Substitutions in a minibinder against TnsB

The target is the bacterial transposon Tn7 transposition protein TnsB.

Target sequence: MFRINEVLKYEGRLFRVLSLLGEQLVWIDLESPKPFPALILRNDLIQSIEDETLFRAEDPHSELAFKNPKPGSSAQIKRDTNYAFVQETLDKLEYFDRKELTARINEVVSSGKVSKPQLYKLLRRYWQRGQTPNALLPDYKHSGGKEKKRVANGKKLGRPREFMRSGFTLSDH

Starting binder: SEFEDIELLFSFTFKNNGDKQYFFKAKYRGKEQKVSYFESASDPSESYLKDRDSDGRYVYRDISLEEFLQ

Here is the predicted structure of the unmutated complex.
Amino acid sequence: MFRINEVLKYEGRLFRVLSLLGEQLVWIDLESPKPFPALILRNDLIQSIEDETLFRAEDPHSELAFKNPKPGSSAQIKRDTNYAFVQETLDKLEYFDRKELTARINEVVSSGKVSKPQLYKLLRRYWQRGQTPNALLPDYKHSGGKEKKRVANGKKLGRPREFMRSGFTLSDH
Amino acid sequence: SEFEDIELLFSFTFKNNGDKQYFFKAKYRGKEQKVSYFESASDPSESYLKDRDSDGRYVYRDISLEEFLQ
Repeated sequence: MFRINEVLKYEGRLFRVLSLLGEQLVWIDLESPKPFPALILRNDLIQSIEDETLFRAEDPHSELAFKNPKPGSSAQIKRDTNYAFVQETLDKLEYFDRKELTARINEVVSSGKVSKPQLYKLLRRYWQRGQTPNALLPDYKHSGGKEKKRVANGKKLGRPREFMRSGFTLSDH
Repeated sequence: SEFEDIELLFSFTFKNNGDKQYFFKAKYRGKEQKVSYFESASDPSESYLKDRDSDGRYVYRDISLEEFLQ
């Protein structure tokens, strides 16, 4: 059984499941520099399990959702600002349609508060890093940053199609 | 459930479909771990608790949020 937000290893590459749509699912390549959500048939993935080309994998971003930026910090403020742009873009999108997504992106960018390239970057980070507000924490890895190891098991092929999930709201308890 | 000292750290709701994610700290067999719950608004069979087994591998449990919190 496939799970929303799980990470799968297919053909040596990591993918995140973004949405489950009946006989189809939407996933995104975690290792592409400019990925887009893609549609794939569940039966093709089930066959890939039987062929030993698809495996569940460690989520390289699993701890990110549990981070707690200091209240009032610049990191928290930046995260929340970025998340608001992503929410506005994805609101009311039930599934991916590139024409509709492009129109929503242009609408958000028209405010002048975020550039089109930056908004695409935020969307990709959001999808790749677990679809939580913390996916949009600033990345201050410049000067003095450390390398991290990644562990990969299993491999092999799929046929992705482009597809995306609609937006969401940050809730209180 | 078999989990003790359950503490909600953070939660949020997917605006368009009402799905929710919850992030907890909890004890399992005396050891603290991070646990998450995905709650599907439309299909309870898609809901799951995610934790780790003794080998550190992900476990996806088909229990309800109510069962987990008991």

All structures and effects described here come from computation, and none has been measured in an experiment.

The first candidate carries F10Y, in strand 1, and is predicted to bind better than the start. Binder Phe10 only grazes target Ala65, whereas tyrosine rests against it and hydrogen-bonds to its backbone and to target Asn134. The added hydroxyl probably explains the gain, although the binder shifts and gives up contacts with target Ser62, Asp91 and Lys92. This becomes the template, the best design so far, on which further substitutions are made.

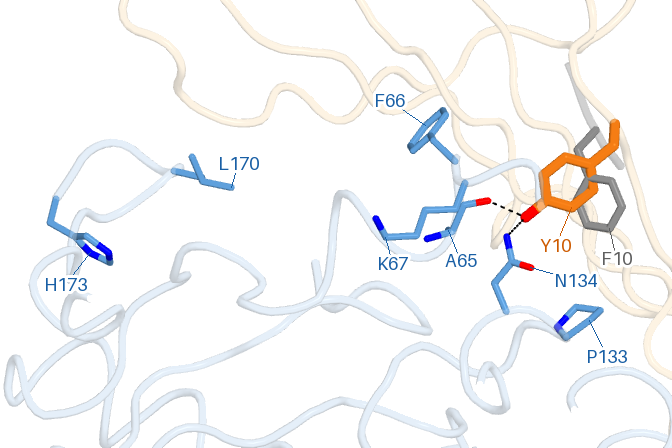
F10Y near target Ala65 and Asn134, with the old side chain gray, the new one orange and target residues blue. Dashes in these pictures mark polar contacts in a single prediction; the text goes by what most predictions agree on, which may be fewer bonds.

Combining K15R, Q21E and D62E gives a large predicted loss. In the binder's loops, Arg15 gains a salt bridge with target Asp91, but Glu62 loses the one Asp62 makes with target Arg3. Glu21 in strand 2 remains peripheral. The binder also moves, breaking the hydrogen bonds of its Tyr58. The lost bridge may matter, but no substitution is isolated.

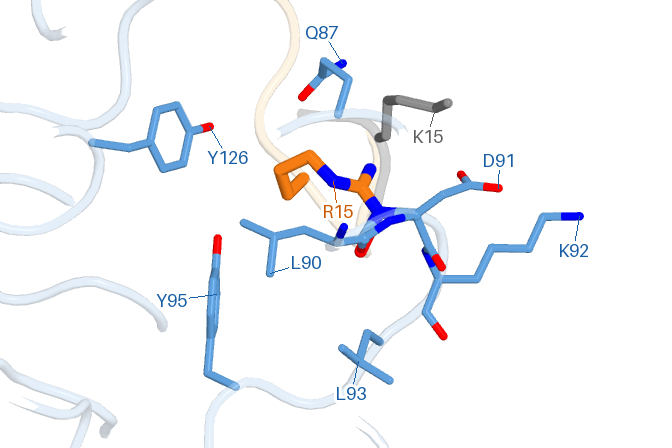
K15R near target Gln87, Leu90 and Asp91, with the old binder overlaid on the new pose.

With Y10W and Y58I, predicted affinity is about the same, so the template stays. Tryptophan keeps the bond to the target's Ala65 backbone and spreads over Thr132, Pro133 and Asn134, though without the Asn134 hydrogen bond. In strand 5, isoleucine retains contact with target Glu58 but cannot reproduce tyrosine's bonds to Glu58 and the Asp59 backbone.

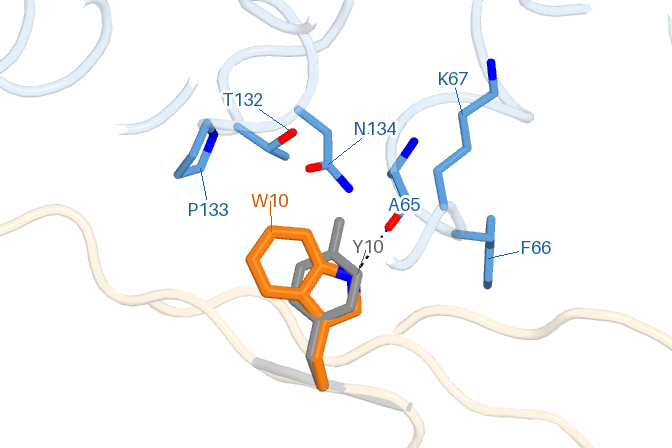
Y10W beside target Ala65, Thr132, Pro133 and Asn134, with the old binder superimposed on the new pose.

Y58M alone makes no appreciable predicted difference and is not kept. Methionine lies against target Ala57 and Glu58, giving up the hydrogen bonds of binder Tyr58. This suggests that nonpolar contact can stand in for them.

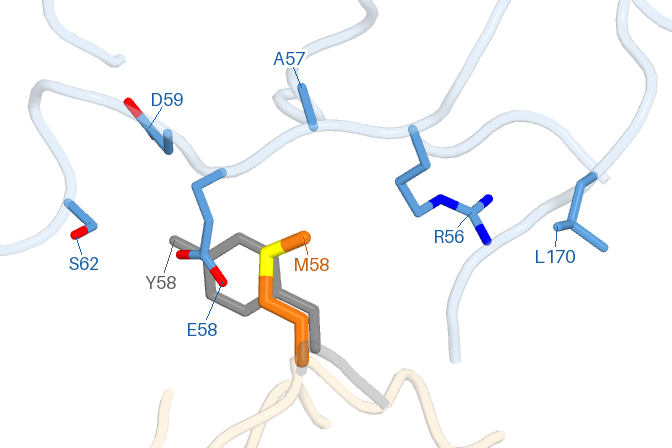
Y58M with target Ala57, Glu58 and Asp59.

The candidate with F23W, K34P and R57F is predicted to bind far worse. Binder Trp23, in strand 2, holds target Ala65 and Phe66 but loses Thr132. Binder Pro34, in strand 3, loses the salt bridge to target Glu63, while Phe57 in strand 5 only brushes target Leu157. Proline lacks a backbone NH and may disturb the sheet, one possible cause of the altered pose.

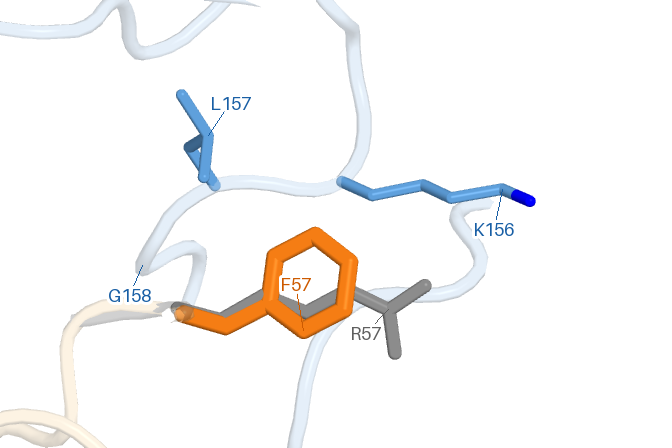
R57F near target Lys156, Leu157 and Gly158, with the old binder overlaid on the new pose.

For L9E, in strand 1, the predicted effect is strongly negative. Leucine makes only glancing contact with target Phe66, and glutamate finds no lasting partner. Binder Tyr58 also loses its hydrogen bonds. These contacts hardly explain so large a loss, though a carboxylate may be poorly suited to the edge of an aromatic patch.

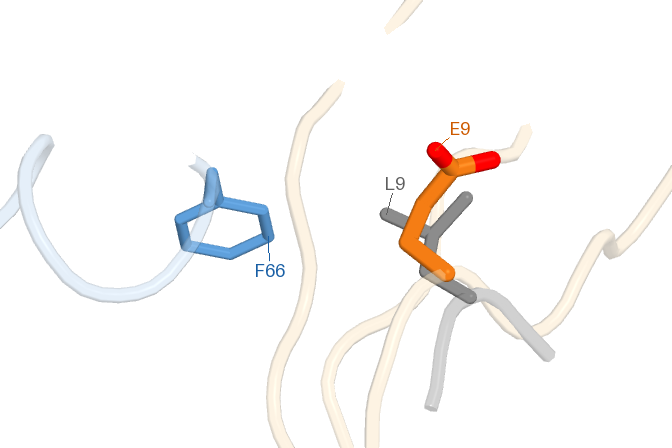
L9E and target Phe66.

Predicted affinity is lower with L9H, K34R and R57K. Binder His9 meets target Phe66 and Asn68 and bonds to the Phe66 backbone. Binder Arg34 preserves lysine's contacts with target Glu63 and Phe66, and position 57 stays off the interface. The pose changes and binder Tyr58 packs less against target Asp59, but the contacts offer no clear cause.

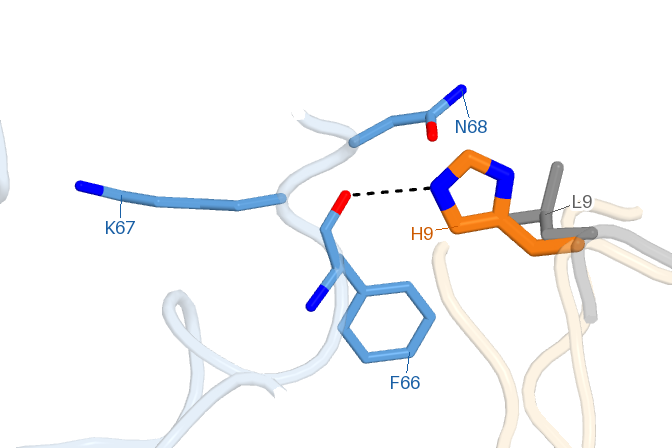
L9H beside target Phe66, Lys67 and Asn68.

Pairing K34Y with Y58L brings a predicted loss. Binder Tyr34 still lies against target Phe66 but cannot form a salt bridge with Glu63, and binder Leu58 touches target Glu58 without hydrogen bonding. Removing polar links at both sites may cost too much along this acidic stretch. The template still carries only F10Y.

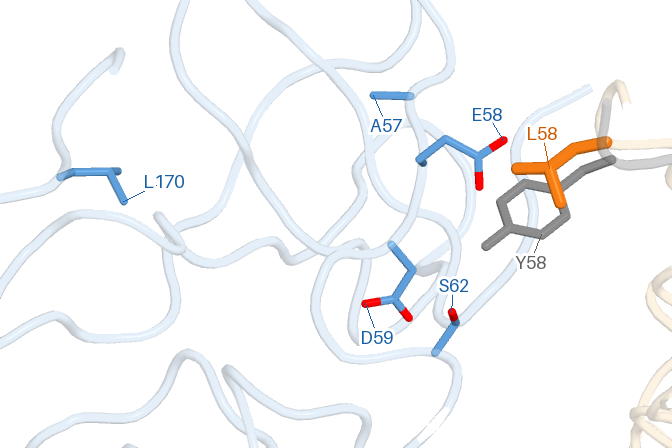
Y58L with target Glu58, Asp59 and Ser62.

F12V with K34Y leaves predicted binding essentially unchanged and is not adopted. In strand 1, the smaller valine keeps target Pro133 but loses Thr132, and the bridge to target Glu63 again disappears. As the binder resettles, its Leu9 closes on target Phe66 and its Lys15 forms a backbone-to-backbone bond with target Lys92, perhaps offsetting hydrogen bonds lost by binder Tyr10 and Tyr58.

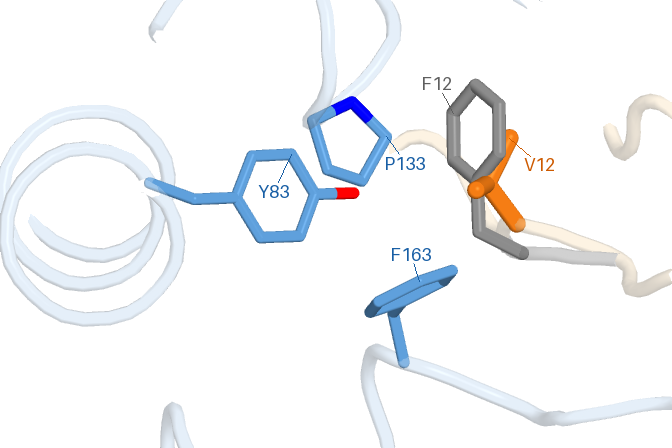
F12V near target Tyr83, Pro133 and Phe163, with the old binder superimposed on the new pose.

F14M, K34Y and K50R together produce a predicted gain. Binder Met14, in strand 1, keeps the contact with target Gln131, and binder Tyr34 keeps target Phe66 without the Glu63 bridge. In strand 4, Arg50 just reaches target Asp59 and Ser62, where lysine has no stable contact. The binder's loop also engages, with Lys15 bonding to the target's Lys92 backbone and binder Asn16 meeting target Leu90 and Tyr95. The hydrogen bond to target Asn134 goes, so it appears dispensable. Credit cannot be divided, and all three substitutions enter the template.

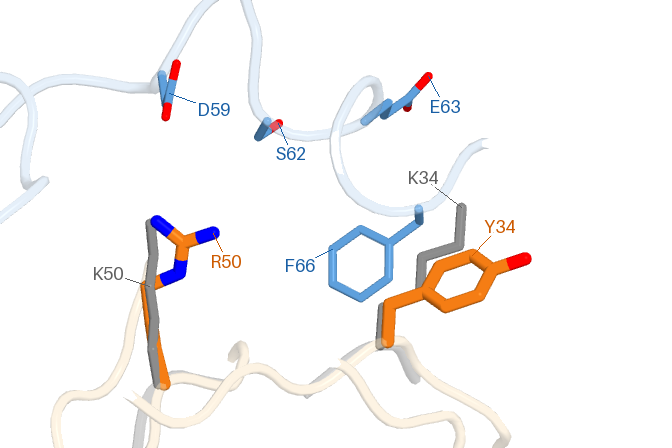
K34Y and K50R with target Asp59, Ser62, Glu63 and Phe66.

On this template, the predicted effect of K15Y, F23L and D55Q is neutral, and none is kept. Binder Tyr15 trades the backbone bond with target Lys92 for contacts with Tyr83, Gln87 and Leu90, including a hydrogen bond to Gln87. Binder Leu23 covers target Ala65 and Phe66 but not Thr132, and the binder's loop residue Gln55 stays clear. The pose shifts, with gains and losses elsewhere that may cancel.

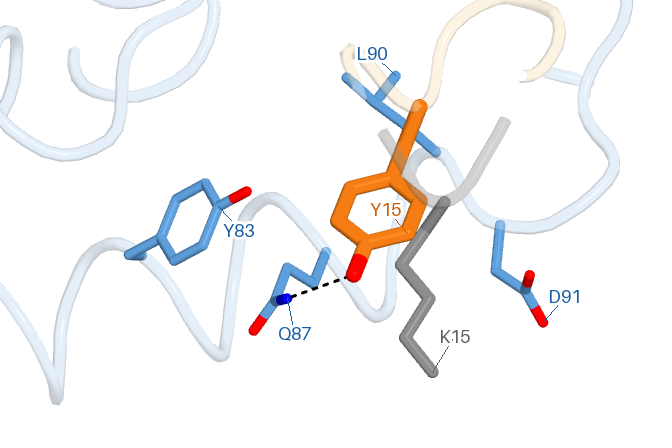
K15Y among target Tyr83, Gln87, Leu90 and Asp91.

Q21S, F23D and Y58V cause a large predicted loss. The binder cannot be placed reliably, so its new contacts are unknown. In the template, binder Gln21 bonds to the target's Gln131 backbone, binder Phe23 covers target Ala65, Phe66 and Thr132, and binder Tyr58 engages target Glu58 and Asp59. A short, charged aspartate on the largely nonpolar patch is a plausible but unproven cause.

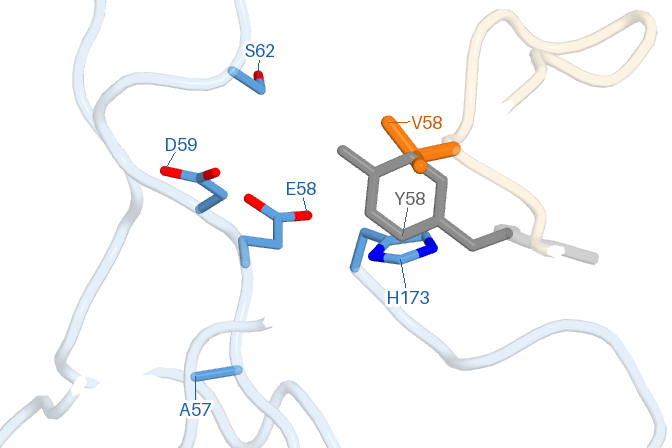
Y58V with target Ala57, Glu58 and Asp59.

Predicted affinity is higher with F12V and Y58L, and both join the template. Binder Val12 keeps target Pro133, while binder Leu58 keeps target Glu58 and Asp59 without a hydrogen bond. Binder Arg50 now forms a salt bridge with target Asp59, despite approaching the like-charged Arg16, and binder Arg52 bonds to target Ser62. The smaller side chains may let these arginines settle in. Neither substitution comes with a gain in its earlier pairing, so context seems to matter.

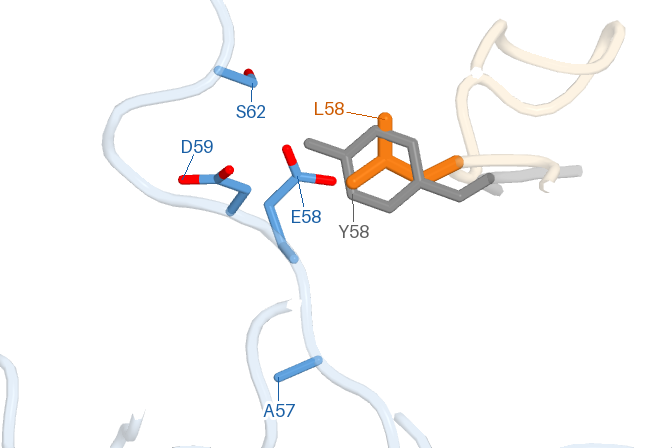
Y58L beside target Ala57, Glu58, Asp59 and Ser62.

A candidate with Y10W and Y34F is predicted to bind about as well as the template, which stands. Binder Trp10 retains the bond to the target's Ala65 backbone and adds Thr132 and Pro133 in a shifted pose. Binder Phe34 meets target Phe66 as tyrosine does, suggesting that the hydroxyl there contributes little.

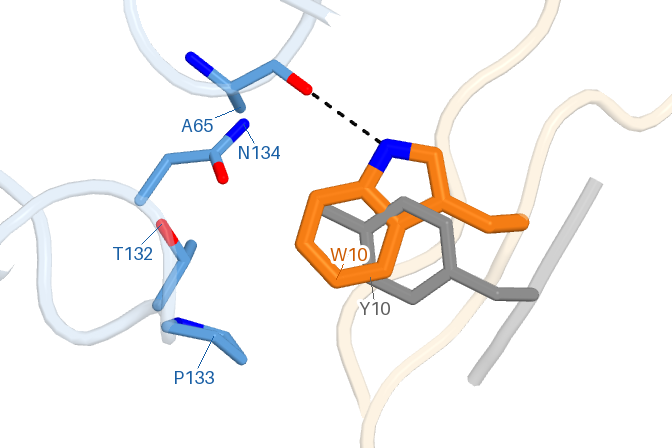
Y10W with target Ala65, Thr132 and Pro133.

S36K, in strand 3, yields no real predicted change and is left out. Serine skims target Phe66, and lysine instead skims target Asn5. Although the binder moves and its Arg50 bonds to the target's Ser62 backbone, position 36 looks marginal with either residue.

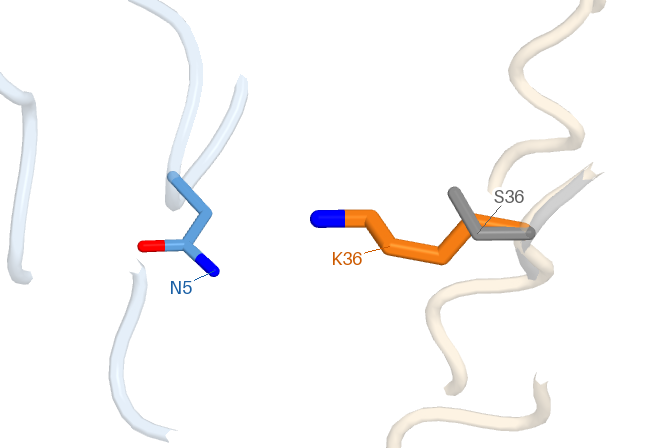
S36K near target Asn5, with the old binder overlaid on the new pose.

For N16D, A26L and R50Y, the predicted effect is negative. The binder's loop residue Asp16 leans on target Leu90, while position 26 in strand 2 stays away from the target. Binder Tyr50 contacts target Asp59 and Ser62 but replaces the Asp59 salt bridge with a backbone hydrogen bond. In the shifted pose, binder Arg52 loses its links to target Glu58 and Ser62. Poorer charge pairing is a reasonable explanation.

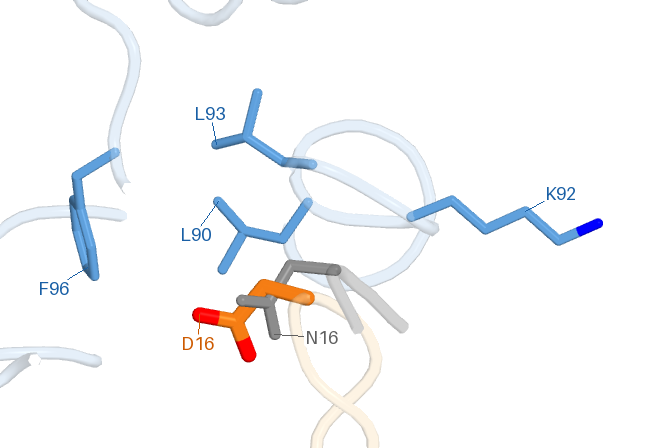
N16D near target Leu90, Lys92 and Leu93.

With F23E and F38L, the design is predicted to bind worse. Binder Glu23 still reaches target Ala65 and Phe66 but loses Thr132, and Leu38 in strand 3 maintains the contact with target Ile4. Binder Leu9 slips off target Phe66, and binder Gln21 loses its bond to the target's Gly130 backbone. Charge on the nonpolar patch is again suspect, though the smaller residue at 38 may contribute.

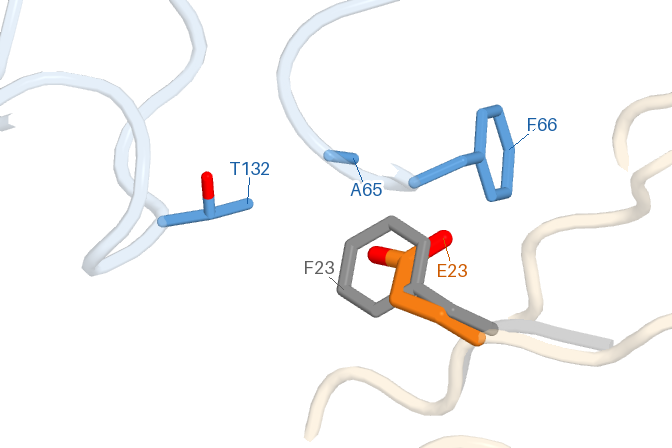
F23E against target Ala65, Phe66 and Thr132.

Predicted affinity is far lower with L9F, F23L and Y48Q. No trustworthy pose emerges to explain it. The substitutions alter binder Leu9 and Phe23, both against target Phe66, and remove Tyr48 from strand 4, where it lies along target Arg3 and bonds to the Ile4 backbone. Since F23L is tolerated in an earlier candidate, the other substitutions or the combination seem likelier causes.

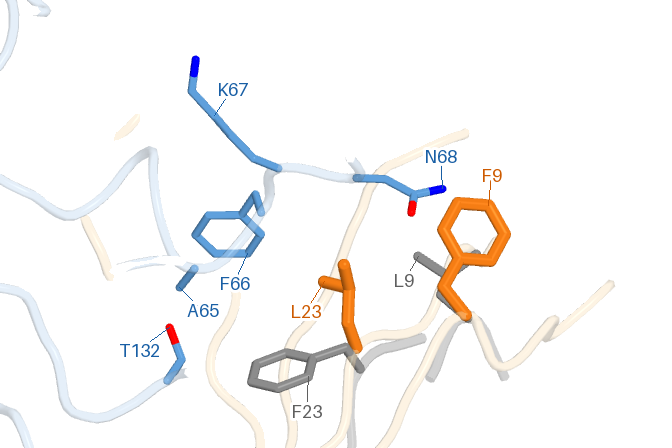
F23L and L9F around target Ala65, Phe66 and Thr132.

The best design overall carries F10Y, F12V, F14M, K34Y, K50R and Y58L. It has a confidently modelled interface and is predicted to bind far better than the start.

Final binder: SEFEDIELLYSVTMKNNGDKQYFFKAKYRGKEQYVSYFESASDPSESYLRDRDSDGRLVYRDISLEEFLQ

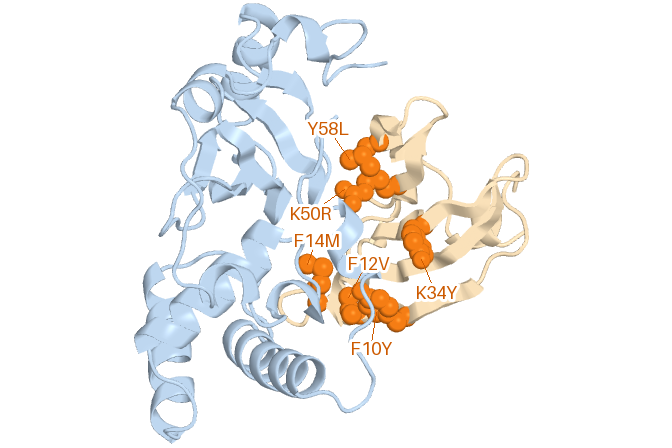
The final complex, with the target pale blue, the binder pale orange and side chains that differ from the start as orange spheres.

The predictions favor nonpolar cover for target Ala65 and Phe66, supplied by binder Leu9, Phe23 and Tyr34, with phenylalanine apparently acceptable at 34. Binder position 10 suits an aromatic residue that can donate a hydrogen bond to the target's Ala65 backbone, and F10Y is the only gain traced to a single substitution. Nearby, binder Val12 and Met14 suffice against target Pro133 and Gln131, while binder Lys15 and Gln21 bond to the target's backbone.

Opposite target Glu58, Asp59 and Glu63, the predictions favor binder arginines at 50 and 52, with leucine sufficient at 58. The best design also retains binder Phe38, Tyr48, Tyr60 and Asp62 around target Arg3 and Ile4, though none is tested alone. The clearest thing to avoid is glutamate at binder position 9. Acidic residues at 23, proline at 34, and replacing Tyr48, Arg50 or Asp62 also accompany predicted losses, but only in combinations, so those cautions are less certain.